The target is a bacterial GDP-mannose pyrophosphatase, and the binder is a nanobody. Its site spans a strand around V111 and E113, loops around L101 and E107, and the helical residues E62 to A64. All structures and binding effects here are predictions; none is measured.

Target: MIRHPGAAAVVPMLDDPASPDPRVLLIHQFRHAANGFLWEVPAGTLGPEEAPDDCARRELAEEAGMEASRLTRLTTIYTTPGFTDERIHLYLAAGLTPVALAPEADEFITVHEKRWSEVGRMIRTGKIRDGKSLCALMHVNCFVRHA

Starting nanobody: QVQLVESGGGLVQAGDSLRLSCAASGRTFSDYSMGWFRQALGKEREFVAVIDWSSEIKYYTDSVKGRFTISRDNAKNTVYLQMNSLKPEDTAVYYCARLPPDVIIIRGGSEAVDYWGQGTQVTVSS

Modelled complex:
């Protein structure tokens, strides 16, 4: 068993999730493990003694430049329980307000505004391959938008 | 073909204001996010501000928040940067930028920008 501090991931919705074709923010980020760029939701590792919802808010601000007035827990997933105890806490963020962007050294990230219908096509065609992002996006689709 | 032409730069004193303009040629200006970047002598080009196509979302780098305001007029294909309370450290060449489709933030450098203007010099003396 490999020990892991855990992580939080957040689906940043620009519009009411229940609206016909809401906008969501995705990041497009280079990942060495994939030797290429992946489409992801904002996410990061919990700091020492950091609560998962605080981590979700911090990563939302750092990676997507947003503060949320509402943060809703979706679920918690194990990523690879055969090898590690890593858990990722998944959140939905709404009521988004832009915050000032701090400089990030040597990081290449673009933040994209996507319609939910486009995200659906990206999932169906295999463009989104990051596991935690698929889980979070599909959870919103199934249980927030189509409860 | 898109061309971006900045204007409004110049030499001013600390505490003064300037308004930069960027006129865009070509079609579909209203479909894209627009931004301002700056490059001081001997430094890398850095992000200053961006405004999305709807003007609903505006981002600023921390050092200019509260002092600079980005705006756009889609009828005139123009984006503006109102720079208030200017400081000597704001001295730079300011570049207008058009971001790729659906992009609202570029982190880690300017390499993802679709089109650049030629730049306008802003010099703030003490």
């Amino acid at each position: 068993m490999i020990r892991h501090p855990g992580a939080a991931a957040v689906v940043p919705m620009l519009d009411d999730p229940a609206s016909p074709d809401p906008r969501v923010l995705l990041i497009h980020q280079f990942r060495h493990a994939a030797n290429g760029f992946l489409w992801e939701v904002p996410a990061g590792t919990l700091g020492p003694e950091e609560a998962p919802d605080d981590c979700a808010r911090r990563e939302l601000a750092e990676e997507a430049g947003m503060e949320a007035s509402r943060l809703t827990r979706l679920t918690t997933i194990y990523t690879t329980p055969g090898f590690t105890d890593e858990r990722i806490h998944l959140y939905l963020a709404a009521g988004l307000t832009p915050v000032a962007l701090a400089p990030e050294a040597d990081e290449f990230i673009t933040v994209h505004e996507k319609r939910w219908s486009e995200v659906g096509r990206m999932i169906r065609t295999g463009k989104i391959r990051d596991g935690k992002s698929l889980c979070a996006l599909m959870h919103v689709n199934c249980f927030v938008r189509h409860a | 073909q898109v061309q971006l032409v900045e204007s409004g730069g110049g030499l001013v004193q600390a505490g003064d204001s300037l308004r930069l303009s960027c006129a865009a040629s070509g079609r579909t200006f209203s479909d894209y996010s627009m931004g301002w970047f700056r490059q001081a002598l001997g430094k890398e080009r850095e992000f200053v501000a961006v405004i999305d196509w709807s003007s609903e979302i505006k981002y600023y780098t921390d050092s200019v928040k509260g002092r600079f305001t980005i705006s756009r007029d889609n009828a005139k294909n123009t984006v503006y940067l109102q720079m208030n309370s200017l400081k000597p450290e704001d001295t730079a060449v300011y570049y207008c930028a058009r971001l790729p489709p659906d992009v609202i933030i570029i982190r880690g450098g300017s390499e993802a920008v679709d089109y650049w203007g030629q730049g306008t010099q802003v010099t703030v003396s003490s």

Numbering runs sequentially along each chain. Every change is to the binder, made on the running best and compared with it.

## Variant 1

Q: Judge D52N: does predicted binding drop?

A: No, it climbs. In CDR2, D52 sits near the like-charged target E113. Neutral asparagine hydrogen-bonds to that glutamate instead, probably turning repulsion into attraction. This becomes the running best.

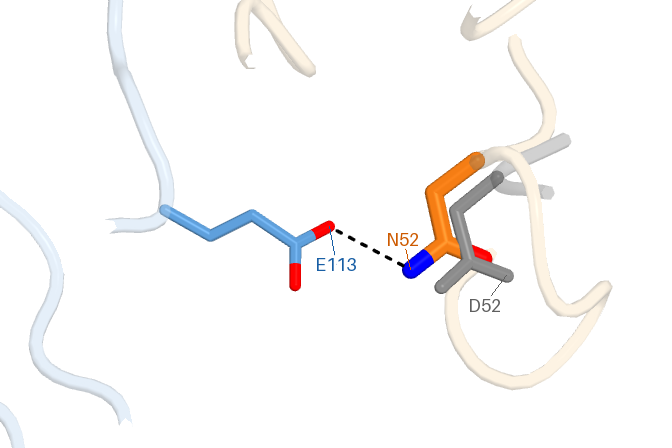
D52N beside target E113, with the old side chain gray, the new one orange and target residues blue. Only one of the repeated predictions is pictured each time, with dashes for its possible hydrogen bonds; the text follows the consensus of the predictions, so the two can differ.

## Variant 2

Q: Suppose D102Y and I104N are introduced together. What happens?

A: Predicted binding weakens sharply, with no reliable placement of the binder. Beforehand, CDR3's D102 forms a salt bridge with target K114, while I104 rests against target L25, V111 and E113. Losing either the charge or the hydrophobic side chain could be responsible.

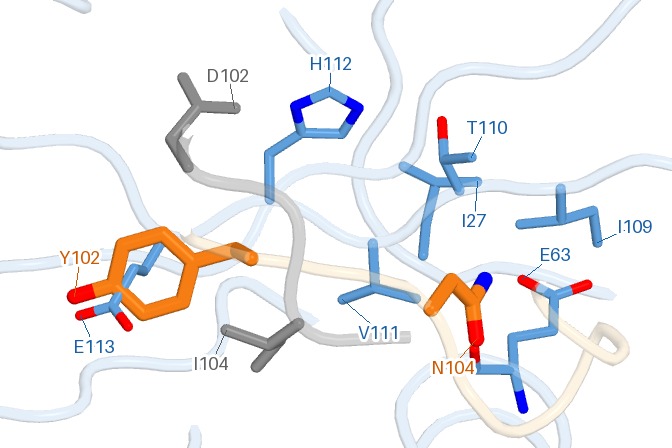
D102Y and I104N, laid onto the earlier pose, near target T110 to E113.

## Variant 3

Q: Is binding impaired by I105K with G108L?

A: Yes, severely in the prediction, and no dependable pose emerges. In the running best, CDR3's I105 nestles against target A64, L101 and V111, and G108 makes a backbone hydrogen bond with target E107. The new charge and the new bulk cannot be judged separately.

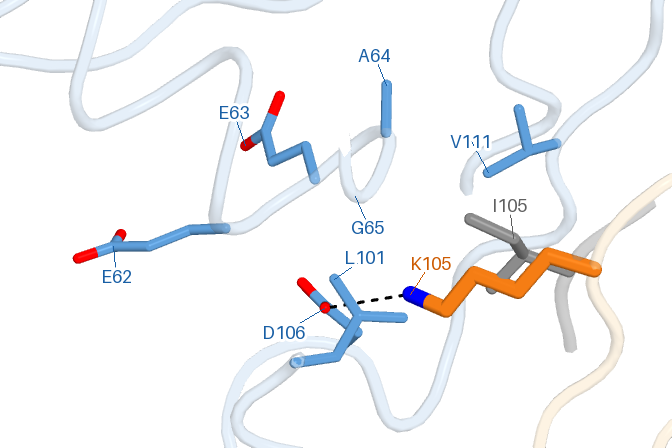
I105K among target A64, L101 and V111.

## Variant 4

Q: Should we expect E56D to leave binding intact, or change it?

A: Change it, for the better, the model says. Both acids form a salt bridge from CDR2 to target R23, so the contacts do not explain the gain. The shorter aspartate may lose less freedom on binding. It is carried forward.

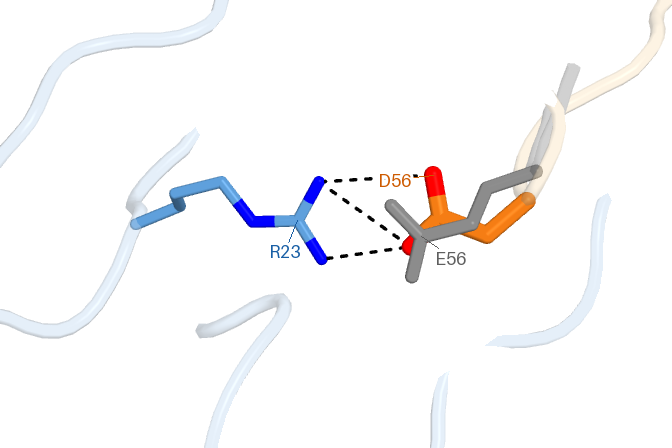
E56D beside target R23.

## Variant 5

Q: Is the Y59R variant predicted to be the better binder?

A: No, far worse. CDR2's Y59 hydrogen-bonds to the backbone of target A64 and lies against target G65, P98 and L101. Arginine finds other backbone partners but keeps only the L101 packing, and binder F47 and I57 also lose contacts. A broad ring seems to suit this surface.

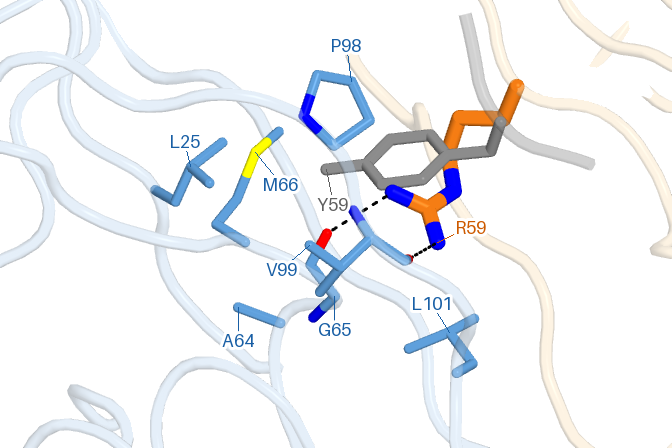
Y59R among target A64, G65, P98, V99 and L101.

## Variant 6

Q: Does D102Y with R107E make the binder stick better?

A: No, predicted binding is much worse, without a trustworthy pose. Tyrosine cannot keep D102's salt bridge to target K114. Binder R107 normally hydrogen-bonds to the backbone of target E62, and glutamate reverses its charge in an acidic neighborhood. D102Y features in two large losses, but never alone.

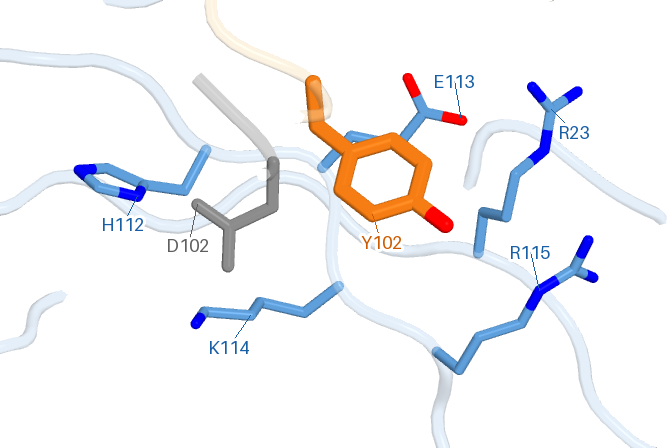
D102Y, laid onto the earlier pose, near target H112, E113 and K114.

## Variant 7

Q: Judge I105R with S110L: does predicted binding drop?

A: No, it rises. Arginine keeps the contacts with target L101 and V111 and adds hydrogen bonds to the backbone of target E62 and E63. Binder T61 also gains a hydrogen bond to target L101. CDR3 position 110 has no lasting target contact before or after, but cannot be denied a share of the credit. Both changes join the running best.

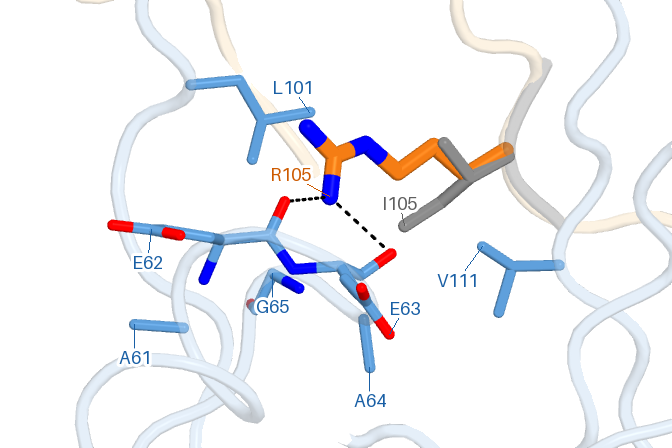
I105R near target E62, E63, L101 and V111.

## Variant 8

Q: Suppose we introduce P101G and R105I. What happens to binding?

A: It is predicted to weaken. Isoleucine gives up arginine's bonds to the target E62 and E63 backbone. Binder P101 only grazes target H112, and glycine loses that touch and may loosen CDR3. Either change could contribute.

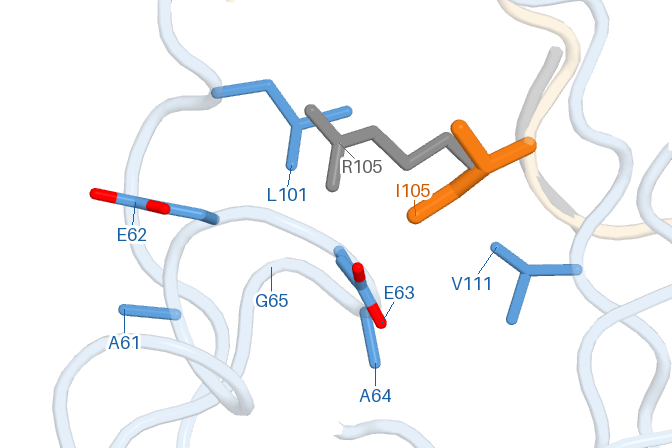
R105I near target E62, E63, L101 and V111.

## Variant 9

Q: Is binding impaired by G108L?

A: Yes, the predicted loss is large. Glycine merely brushes the target loop, whereas leucine presses against its D106, E107 and F108. Meanwhile binder T61 and D62 lose hydrogen bonds to target L101. A greasy side chain may sit poorly among these acids, which could also help explain variant 3.

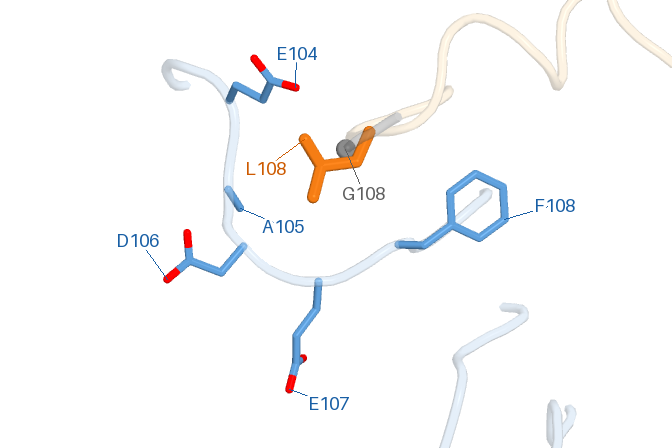
G108L against target D106, E107 and F108.

## Variant 10

Q: Should we expect I106P to preserve binding, or change it?

A: Change it, much for the worse, by prediction. CDR3's I106 only skims target I109 and T110, and proline makes no persistent contact. Proline restricts the backbone, so it may distort the stretch that pairs with the target strand.

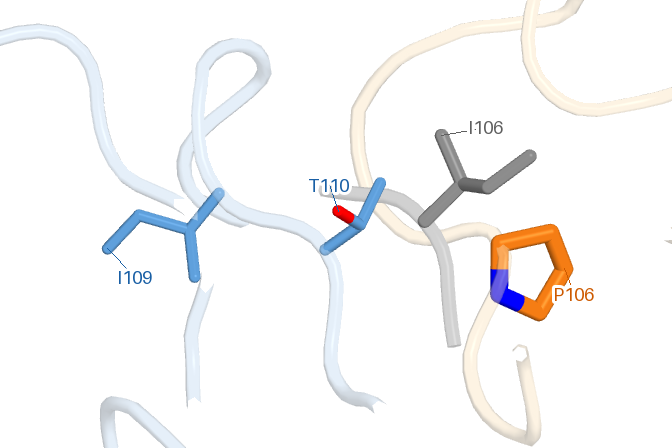
I106P near target I109 and T110.

## Variant 11

Q: Is the R105Y variant predicted to be the better binder?

A: No, worse. Tyrosine still contacts target L101 and V111 but drops the bonds to the target E62 and E63 backbone, and binder F47 leaves target L101. The ring apparently offers nothing to offset these losses.

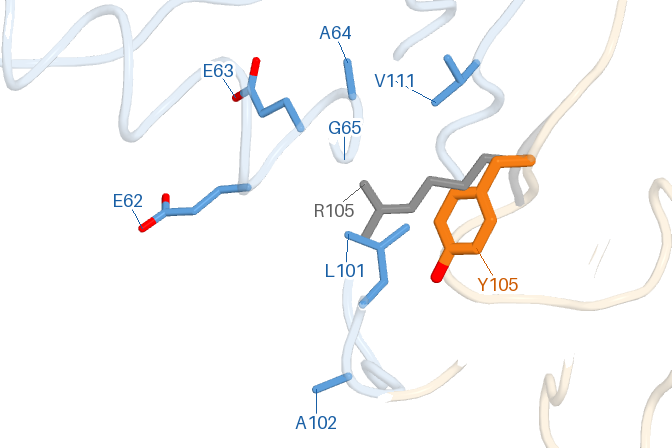
R105Y near target E62, E63, L101 and V111.

## Variant 12

Q: Does V103I help the binder hold the target?

A: No, it makes predicted binding far worse. Both residues lie against target T110 and H112, though binder R105 loses its bond to target E62. The extra carbon may shift CDR3, but the contacts hardly account for so large a loss.

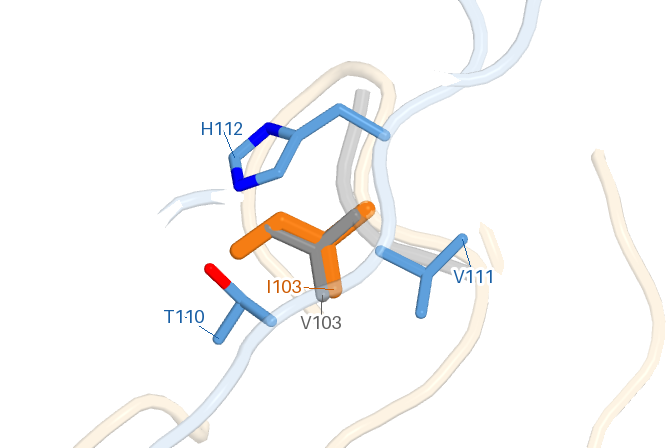
V103I against target T110 and H112.

## Variant 13

Q: Judge R105L with G108N: does predicted binding drop?

A: No, it improves. Leucine surrenders arginine's side-chain hydrogen bonds but stays against target L101 and V111. Asparagine hydrogen-bonds to the backbone of target A105 and contacts target E107 and F108. Position 108 therefore has room for a side chain, perhaps best a polar one, though neither change is isolated here. The pair is carried forward.

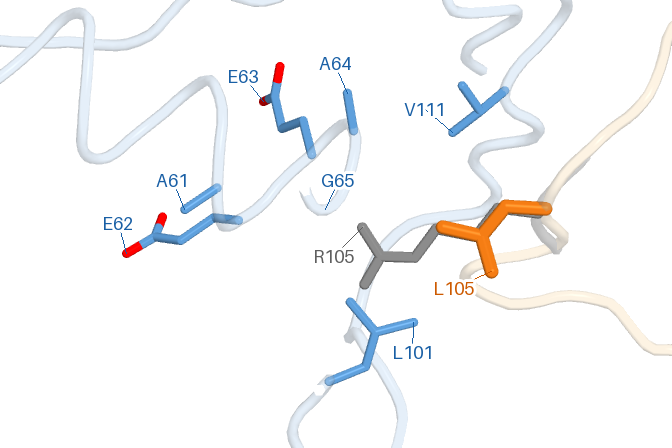
R105L near target E62, E63, L101 and V111.

## Variant 14

Q: Suppose Y59H is introduced. What happens to binding?

A: It would probably weaken. Histidine keeps contact with target G65, P98 and L101, but loses target M66 and moves its hydrogen bond from the backbone of target A64 to G65. The smaller ring seems to lack tyrosine's reach.

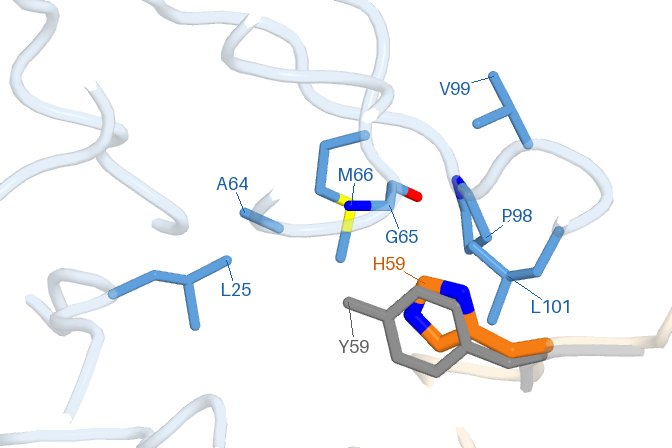
Y59H among target A64, G65, M66, P98 and L101.

## Variant 15

Q: Is binding impaired by L105I?

A: Yes, heavily, according to the model. Isoleucine keeps target L101 and V111 and adds target A64, yet binder W53, Y59 and T61 each lose a contact. Branching nearer the backbone may nudge the binder out of position.

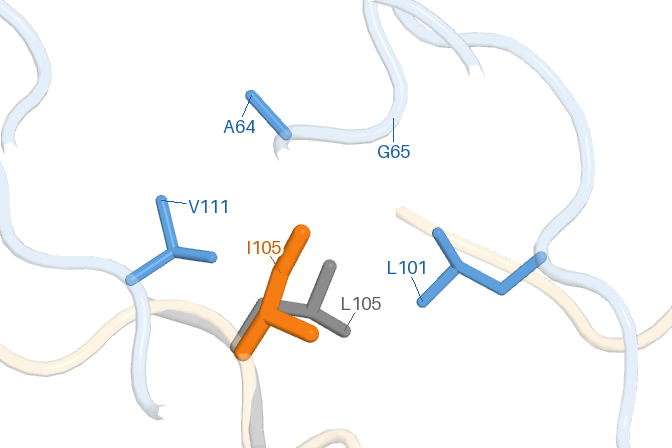
L105I among target A64, L101 and V111.

## What the target wants

The best design is variant 13, carrying D52N, E56D, I105L, G108N and S110L. It is predicted to bind far better than the start, with a confidently modelled interface.

Final nanobody: QVQLVESGGGLVQAGDSLRLSCAASGRTFSDYSMGWFRQALGKEREFVAVINWSSDIKYYTDSVKGRFTISRDNAKNTVYLQMNSLKPEDTAVYYCARLPPDVILIRNGLEAVDYWGQGTQVTVSS

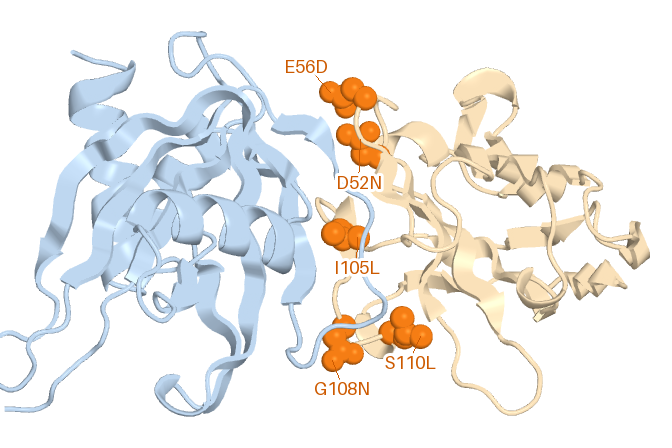
The final complex, target pale blue and binder pale orange, with side chains that differ from the start as orange spheres.

The predictions favor a CDR3 that pairs its backbone with the target strand through binder D102, I104, L105 and R107. They favor valine at binder 103, leucine over isoleucine at 105, and asparagine at 108, which was tried only alongside L105. Binder D102, I104 and R107 appear worth keeping, though they were changed only in pairs.

In CDR2, the predictions favor neutral N52 facing target E113, the short acid D56 facing target R23, and Y59 spread across target G65, M66, P98 and L101. Binder framework residues F47 and Y60 to D62 also hold target L101.

They disfavor an acid at binder 52, arginine or histidine at 59, extra bulk at 103, tyrosine at 105, proline at 106 and leucine at 108.